# Replacements in a minibinder against a CinA C-terminal domain

The binder covered a surface of a bacterial CinA C-terminal domain-containing protein formed by an exposed strand, a short loop and an adjoining helix. Aromatic and aliphatic side chains lay there among charged ones. All structures and binding effects described here were computed, and none was measured.

Target sequence: MAVKQDMETIEVIIGRLLRKRGWRLSIAESCTGGLIGHRITNVPGSSDYFDGGVITYSNDAKRELLKVPEETIATFGSVSHQTAVAMADGIRKLRGVEIGIGVTGIAGPAGGTAAKPVGLVYVALSSPVRVECKEFRFNGDREMIKLQASEAALNMLRRLLEEPVVV

Starting sequence of the 66-residue binder: QLSEEERERLRRRGRLRVRRDAGGRFHAVYEINGNDPDFTDILDVMFDEFDRIVEELRRRDRERRQ

In silico complex, binder last:
Amino acid sequence: MAVKQDMETIEVIIGRLLRKRGWRLSIAESCTGGLIGHRITNVPGSSDYFDGGVITYSNDAKRELLKVPEETIATFGSVSHQTAVAMADGIRKLRGVEIGIGVTGIAGPAGGTAAKPVGLVYVALSSPVRVECKEFRFNGDREMIKLQASEAALNMLRRLLEEPVVV
Amino acid sequence: QLSEEERERLRRRGRLRVRRDAGGRFHAVYEINGNDPDFTDILDVMFDEFDRIVEELRRRDRERRQ
């Protein structure tokens, strides 16, 4: 009945894992509109490990706030593996934190093409261990796609942090 | 902790496609129904599946090179 209800939220788990490593987190959001930062900051005391972030909704914001190369956006588009990685790397380096998250995608209902449909989302993590990026094809309305993207990003982060700490 | 039977059922409720880019790196496309009440568990199983597929493909590449 209540087994899932008894578990800590993913946001609380992430906070505990970040404290264990002594790592700080900053985030670069586009299609999620600040939802990831909102969820993280719901945890009391999250300022101990959460640096903050930016919402780079326009291409200019990605270039100016995160130093995403203009060529990356021009060549691959603002919704791409390469742009998500550049966003994650950009926020991590600009803030001097251990982990950067970059999220870009198409929440809809408009803005999709056959090649890049509504629901396409890239989530990148940049960390001392590695840089990784995953491509998702979510369904649902705009609000659901944003929620799914935030959940995917938090789960990618949790899994990275749950890896054994190498001594 | 999920049994292997439960993991297999969850794996089938999403779709994982693996692609190789021009640089030879493996990438996955994860297609998941956002209304699925087990969305998070499906994500985890699909992430594990991608890791397993990539390791197998790298192993086969090593064996073919001699």
């Amino acid at each position: 009945m209540a087994v899932k209800q008894d578990m800590e939220t993913i946001e609380v788990i992430i906070g505990r894992l970040l404290r264990k490593r002594g790592w700080r987190l900053s985030i670069a959001e586009s299609c999620t509109g600040g939802l990831i930062g909102h969820r993280i900051t719901n945890v009391p005391g999250s300022s101990d490990y959460f640096d903050g972030g930016v919402i780079t909704y326009s291409n200019d914001a990605k270039r100016e706030l995160l130093k995403v190369p203009e060529e990356t956006i021009a060549t691959f588009g603002s919704v791409s593996h390469q742009t998500a990685v550049a966003m994650a790397d950009g926020i991590r380096k600009l803030r001097g934190v251990e982990i950067g998250i970059g999220v870009t995608g198409i929440a809809g209902p408009a803005g999709g093409t056959a090649a890049k449909p509504v629901g396409l989302v890239y989530v990148a993590l940049s960390s001392p261990v590695r840089v990784e990026c995953k491509e998702f094809r979510f369904n649902g309305d705009r609000e659901m796609i944003k929620l799914q993207a935030s959940e995917a990003a938090l789960n990618m982060l949790r899994r990275l942090l749950e890896e054994p700490v190498v001594v | 902790q999920l049994s292997e039977e439960e993991r297999e059922r969850l794996r089938r409720r999403g779709r994982l496609r693996v692609r190789r880019d021009a640089g030879g790196r493996f990438h996955a496309v994860y297609e998941i129904n956002g209304n699925d009440p087990d969305f998070t568990d499906i994500l985890d199983v699909m992430f594990d599946e991608f890791d397993r597929i990539v390791e197998e493909l790298r192993r086969r590449d090593r064996e073919r090179r001699q």

The binder's second strand paired with the target's strand around Glu135 and Arg137, the following binder loop approached the target's Asn139, and the binder's second helix lay across the target's helix. Below, residues numbered up to 66 belong to the binder and all higher numbers to the target. Each mutant was made from, and compared with, the current lead, initially the starting design.

## The helix face and neighbouring strand

The first mutant had histidine in place of Val29, which rested against the target's Glu135 and Arg137, and tyrosine in place of Phe47, which nestled among Lys134, Phe136, Met156 and Arg159. Its predicted affinity sank far below that of the current lead. No reliable complex emerged. Burying a hydroxyl at position 47 may have been costly, although the histidine could also have contributed.

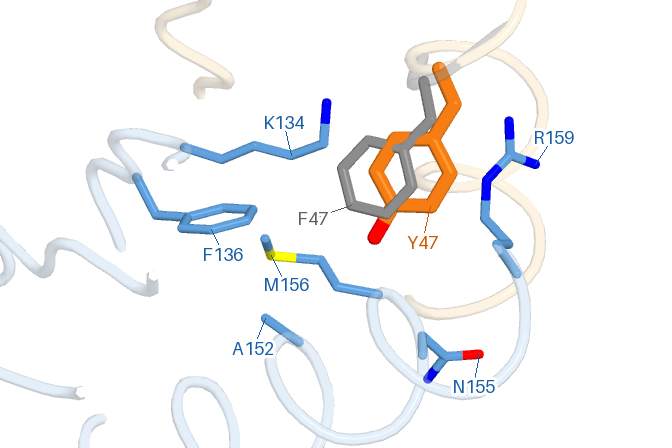
Tyrosine in place of Phe47, laid onto the earlier pose near Lys134, Phe136, Met156 and Arg159, with the old side chain gray, the new one orange and target residues blue. Only one of the repeated predictions is pictured each time, with dashes for its possible hydrogen bonds; a bond that most other predictions lack is treated as absent in the text.

Tyrosine in place of Phe47 was next paired with glutamate in place of Asp38, a loop residue without steady target contact. As a result, computed affinity decreased sharply. The binder again found no dependable position. The shared tyrosine was the likelier cause, though it was never tested alone.

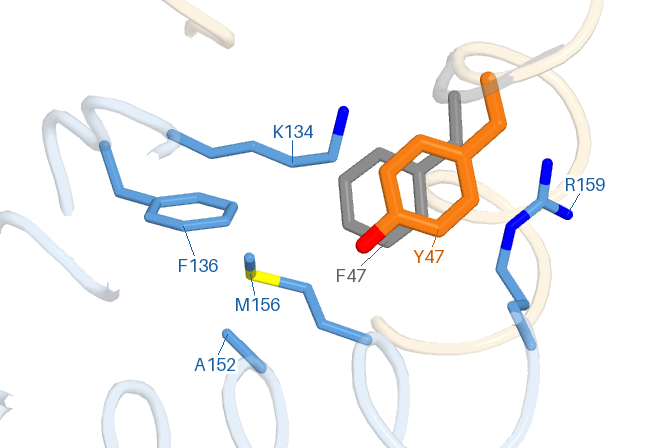
Tyrosine in place of Phe47, overlaid on the earlier pose beside Phe136, Ala152 and Met156.

Another mutant carried glutamine in place of Phe39, which lay against the target's Phe138, Gln148 and Glu151, and tryptophan in place of Asp44, which formed salt bridges with Arg158 and Arg159. The pair seemed highly unfavorable to predicted binding. The docking became uncertain, plausibly because aromatic packing and charge pairing were removed together.

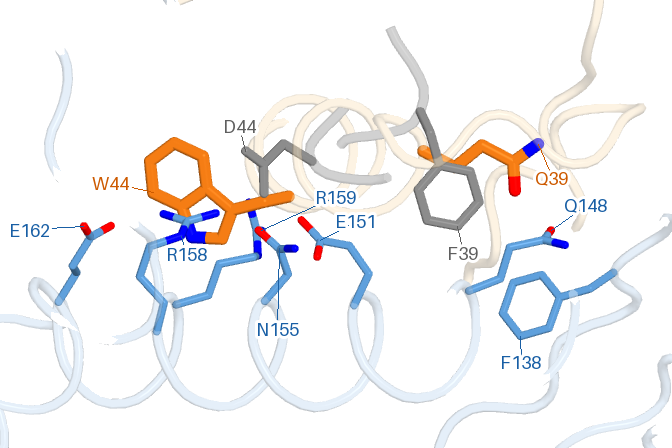
Glutamine in place of Phe39 and tryptophan in place of Asp44, overlaid on the earlier pose near Phe138, Glu151, Arg158 and Arg159.

## The paired strand and its loop

Aspartate in place of Asn33 was combined with leucine in place of Gly34. Asn33 only grazed the target's Asn139 and Gln148, whereas the Gly34 backbone hydrogen-bonded to both. The replacements rendered the modelled binder much less sticky toward the target. No trustworthy arrangement was found, and leucine may have been too large for so close an approach.

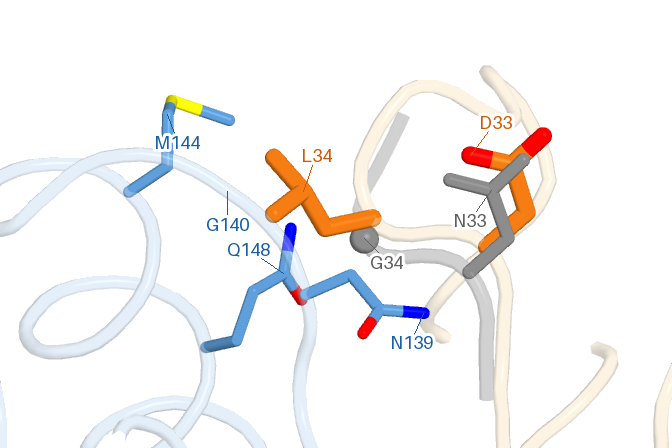
Aspartate in place of Asn33 and leucine in place of Gly34, near Asn139, Gly140, Met144 and Gln148.

Asparagine in place of Tyr30 came with leucine in place of Phe50, which just brushed the target's Lys134. Tyr30 hydrogen-bonded to Lys134, leaned on it and Phe136, and paired its backbone with Glu135 and Arg137. Predicted engagement of the target waned severely. The complex was poorly defined, perhaps because two aromatic rings near Lys134 had gone.

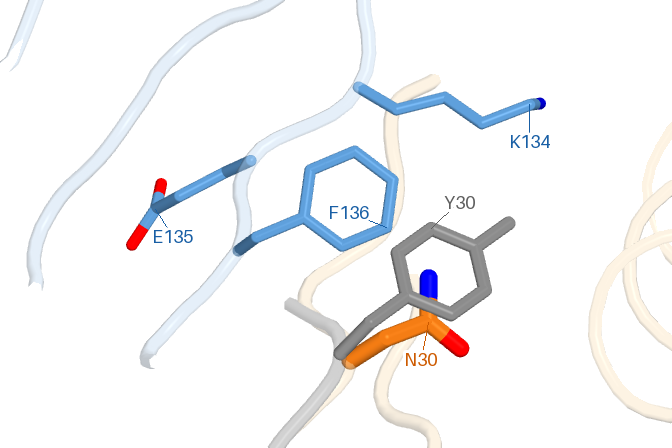
Asparagine in place of Tyr30, beside Lys134, Glu135 and Phe136.

The next mutant had histidine in place of Phe26, which made no consistent target contact, and glycine in place of Ala28, which skimmed Glu135. Its predicted affinity rose above that of the current lead, and both replacements were kept. His26 stayed clear of the target, and Gly28 only grazed Lys134 and Glu135, so the contacts did not explain the gain.

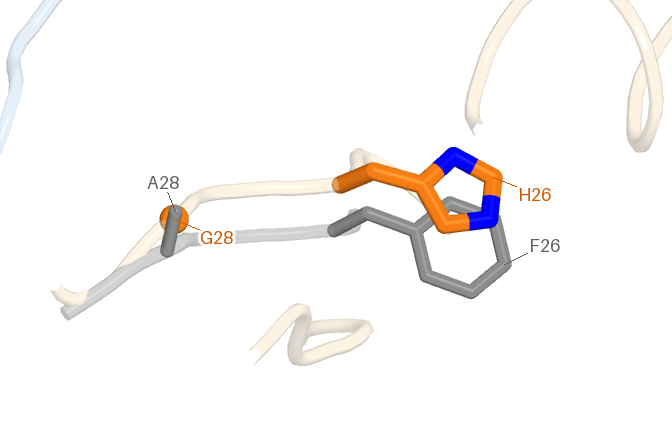
Histidine in place of Phe26 and glycine in place of Ala28, with no target residue near enough to draw.

Threonine in place of Val29, which now rested on the target's Glu135, was joined by glutamate in place of Asp44, the partner of Arg158 and Arg159. Computed affinity increased as a result, and this mutant became the current lead. Thr29 touched both Glu135 and Arg137, and the binder's Asn33 settled against Asn139. Glu44 kept the salt bridges, though not the hydrogen bond to the Arg159 backbone. Threonine's branched, polar side chain may have suited a strand with charged neighbours, and glutamate's reach the arginines, but their contributions were not separated.

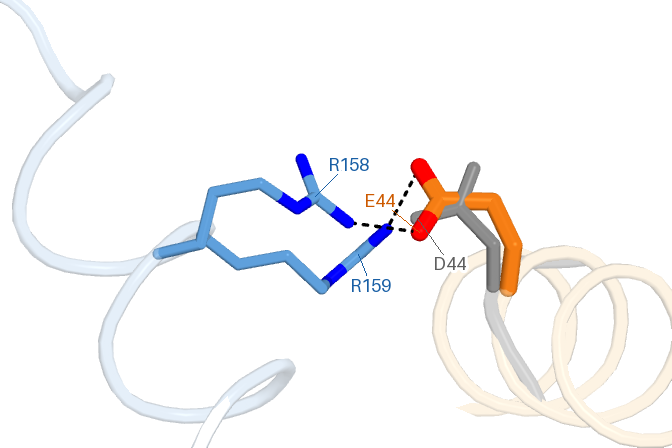
Glutamate in place of Asp44, beside Arg158 and Arg159.

Aspartate in place of Asn33, now lying against the target's Asn139, was then tested alone. It seemed inconsequential for predicted binding and was not kept. Asp33 touched Asn139 only lightly, suggesting that this contact mattered little and that Leu34 had been the more damaging member of the earlier pair.

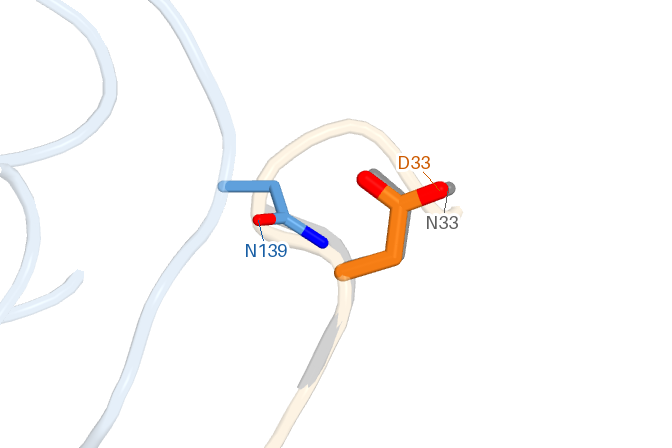
Aspartate in place of Asn33, next to Asn139.

Leucine in place of Glu31, which lay along the target's Arg137, was combined with methionine in place of Phe39, the neighbour of Phe138, Gln148 and Glu151. These rendered the binder far less sticky in the prediction. No secure placement remained. Losing an acid beside an arginine, or exchanging a flat ring for a flexible chain, could each have been responsible.

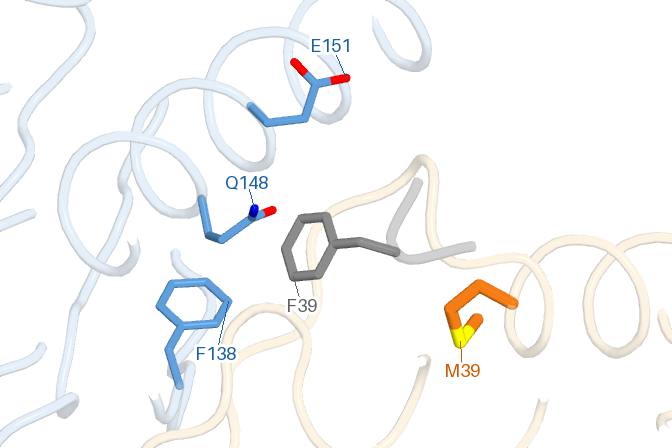
Methionine in place of Phe39, overlaid on the earlier pose near Phe138, Gln148 and Glu151.

Isoleucine in place of Tyr30, the ring against the target's Lys134 and Phe136, accompanied histidine in place of Gly34, whose backbone bonded to Asn139 and Gln148. Modelled engagement waned greatly. Ile30 retained the strand pairing and Phe136 contact but lost Lys134. His34 touched Asn139, Gly140 and Met144, yet lost the Gln148 bond and the backbone pairing with Asn139. The binder's Ile32 also unpaired from Arg137, and Asn33 left Asn139. New contacts from Glu44 to Arg159 and Phe50 to Lys134 apparently could not offset this loosening of the strand.

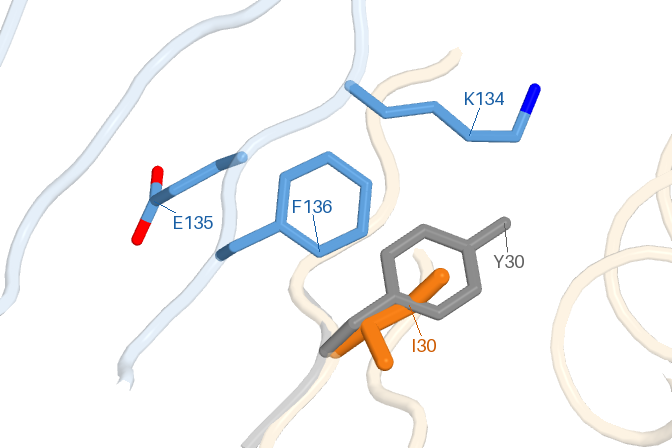
Isoleucine in place of Tyr30, beside Lys134, Glu135 and Phe136.

## The rim of the helix

One mutant carried only isoleucine in place of Phe50, a residue in marginal contact with the target's Lys134. Its predicted affinity sank far below that of the current lead. The complex could not be modelled reliably. So slight a contact did not explain this; the ring may instead have supported the binder's own fold.

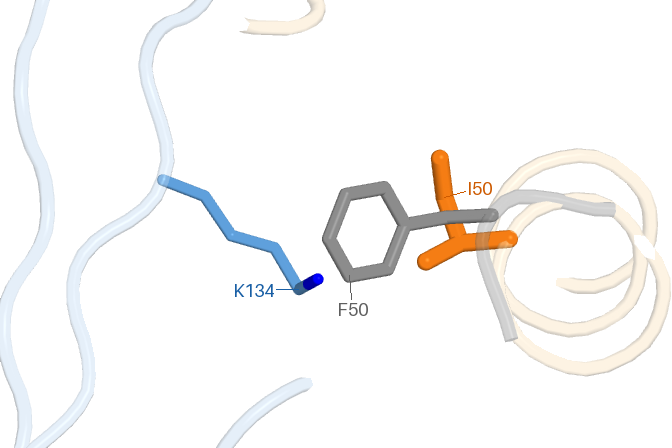
Isoleucine in place of Phe50, near Lys134.

Arginine in place of Phe50 was then paired with leucine in place of Glu44, which bridged to the target's Arg158 and Arg159. As a result, expected affinity decreased steeply. No convincing complex formed. Leucine could not make salt bridges, and arginine both removed the ring and probably brought positive charge near Lys134.

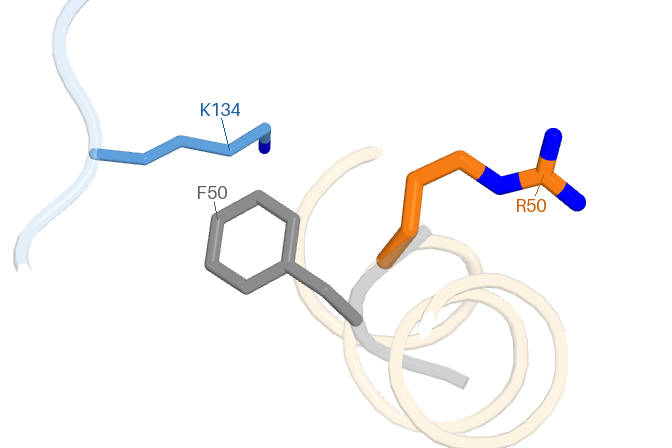
Arginine in place of Phe50, overlaid on the earlier pose near Lys134.

Tryptophan was introduced in place of both Asn35, which brushed the target's Asn139, Gly140 and Met144, and Asp51, which formed a salt bridge with Arg159. The combination seemed strongly unfavorable to computed binding. The binder's position became doubtful, possibly through crowding at the loop, loss of the charge pair, or both.

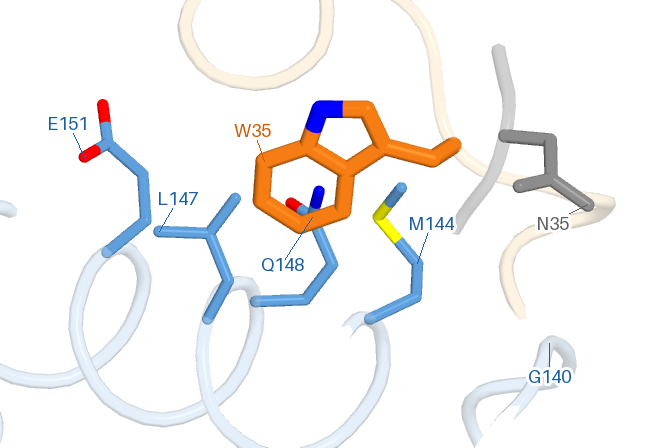
Tryptophan in place of Asn35, overlaid on the earlier pose near Gly140, Met144, Leu147 and Gln148.

## The loop and the flanking contacts

Alanine in place of Gly34, whose backbone bonded to the target's Asn139 and Gln148, was tested alone. It rendered the binder stickier in the prediction and entered the current lead. Ala34 remained hydrogen-bonded to both residues and added contact with Met144, Ile145 and Gln148. The binder's Ile32 gained backbone pairing with Asn139, while Asn33 drew away from it. The methyl group probably filled a small recess that leucine and histidine had been too large to occupy without disturbing the backbone.

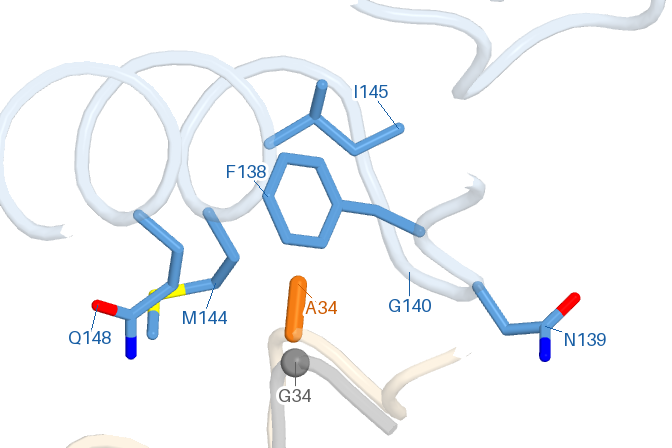
Alanine in place of Gly34, among Phe138, Asn139, Met144, Ile145 and Gln148.

Aspartate in place of Asn35, which now rested on the target's Met144, followed. Predicted engagement persisted essentially unchanged, and the replacement was not retained. Asp35 only skimmed Asn139, Gly140 and Met144, consistent with a peripheral site that tolerated a small polar or acidic residue.

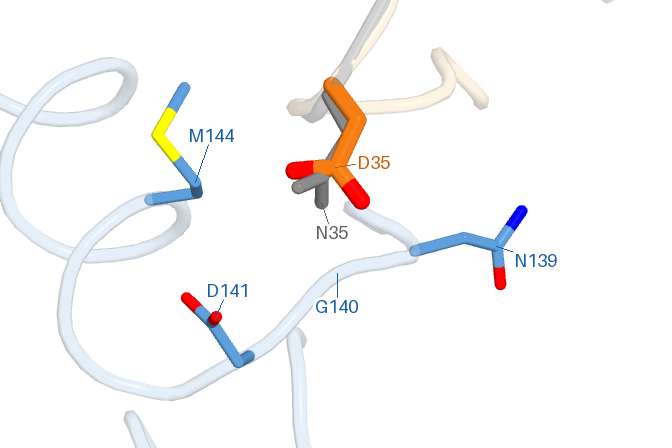
Aspartate in place of Asn35, near Asn139, Gly140, Asp141 and Met144.

Another mutant had asparagine in place of Phe39, the ring against the target's Phe138, Gln148 and Glu151, and glycine in place of Phe50, at the edge of Lys134. Its predicted affinity dropped far below that of the current lead. No clear binding mode survived. Both positions lost nonpolar bulk, and glycine may also have destabilized the helix.

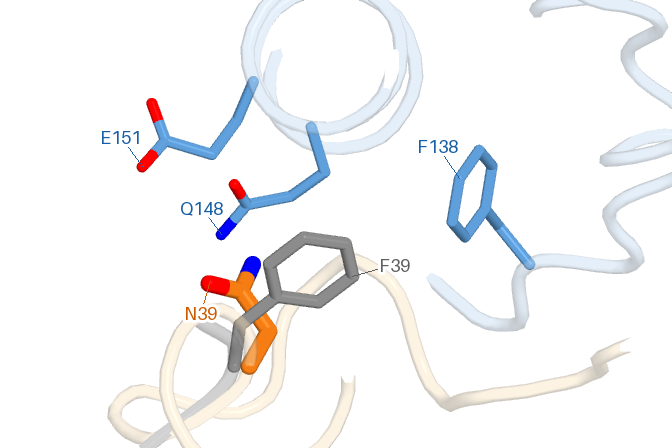
Asparagine in place of Phe39, overlaid on the earlier pose near Phe138, Gln148 and Glu151.

Tryptophan was next used in place of both Tyr30, which met the target's Lys134 and Phe136, and Ala34, which sat against Met144, Ile145 and Gln148. Computed affinity decreased heavily as a result. The docking was unreliable. An indole probably overfilled the recess at position 34, while position 30 lost its hydroxyl.

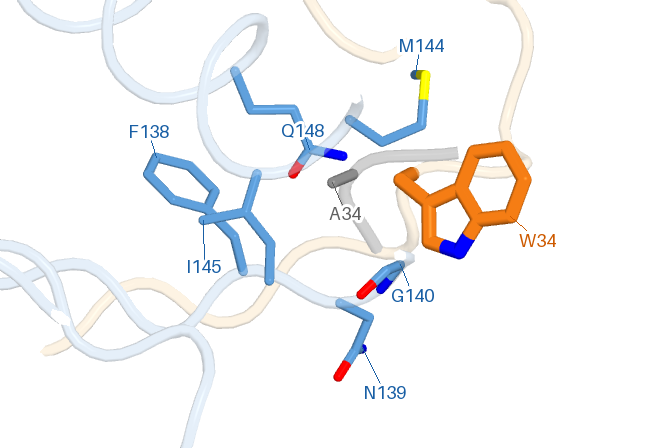
Tryptophan in place of Ala34, near Asn139, Met144, Ile145 and Gln148.

Lysine in place of Asn33, which lightly touched the target's Asn139, came with arginine in place of Leu43, which lay against Phe136, Ala152 and Asn155. The pair seemed very unfavorable to predicted binding. The binder moved to a different pose, with Lys33 making no steady contact and Arg43 touching Val85 and forming a salt bridge with Asp89. The largely nonpolar original site probably could not accommodate a long, charged side chain.

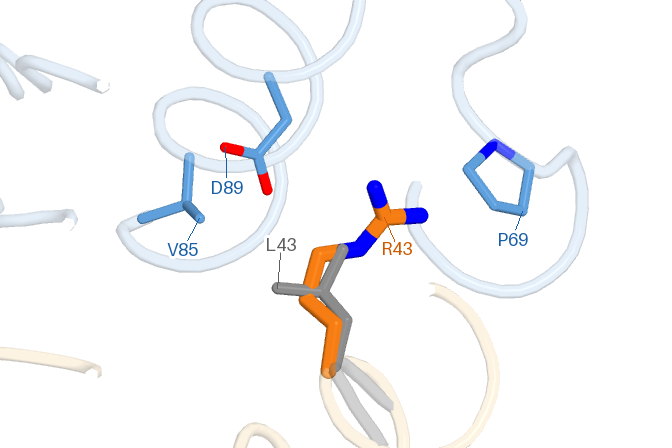
Arginine in place of Leu43, with the old binder laid onto the new pose near Pro69, Val85 and Asp89.

Isoleucine in place of Gly28, which grazed the target's Glu135, was combined with leucine in place of Phe50, which grazed Lys134. They rendered the modelled binder much less sticky. Both contacts stayed faint, and the binder's Asn35 gained a hydrogen bond to the Asp141 backbone. These contacts did not account for the loss, although every mutant lacking Phe50 had fared badly.

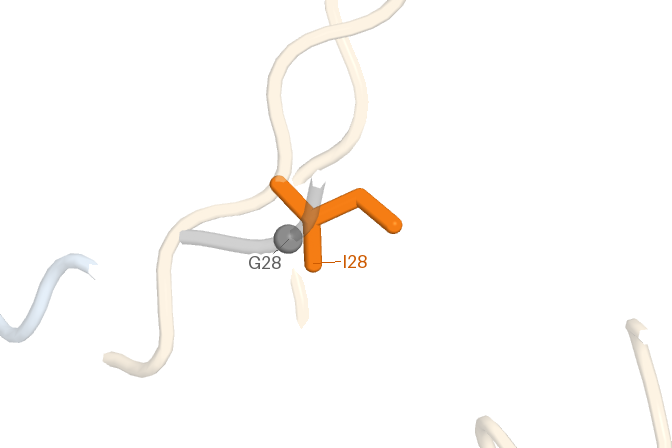
Isoleucine in place of Gly28, with no target residue near enough to draw.

## The complete interface

The best design carried His26, Gly28, Thr29, Ala34 and Glu44. Its predicted binding was far better than that of the start, and its interface was modelled with confidence. In it, Thr29 hydrogen-bonded to the target's Glu135, and the binder's His27 rested on His81.

Final sequence: QLSEEERERLRRRGRLRVRRDAGGRHHGTYEINANDPDFTDILEVMFDEFDRIVEELRRRDRERRQ

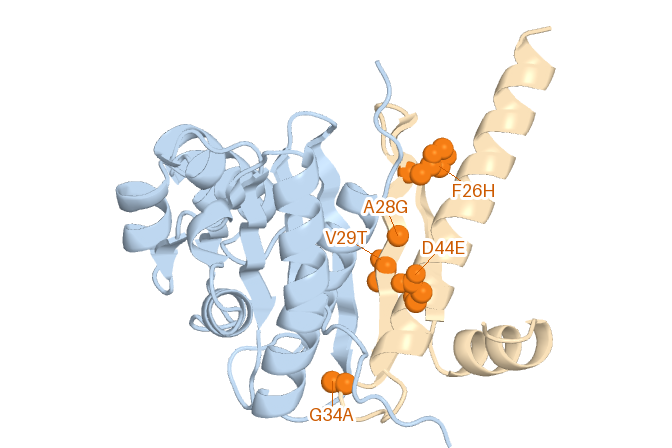
The whole final complex, with the target pale blue, the binder pale orange and side chains differing from the start as orange spheres.

The predictions favored a binder strand whose backbone paired with the target's Glu135, Arg137 and Asn139, with tyrosine at position 30 against Lys134 and Phe136 and alanine at position 34 against Met144 and Ile145. On the binder's helix, they favored nonpolar Phe39, Leu43 and Phe47 over the patch around Phe136, Phe138, Ala152 and Met156, bordered by acids at positions 44, 48 and 51 facing Arg158 or Arg159. Positions 33 and 35 tolerated either asparagine or aspartate.

The predictions argued against large residues at position 34, polar groups at 39, 43 or 47, loss of the acids, and replacement of Phe50 despite its slight target contact. Most of these cautions rested on paired replacements; only the Phe50 penalty was seen in a single mutant.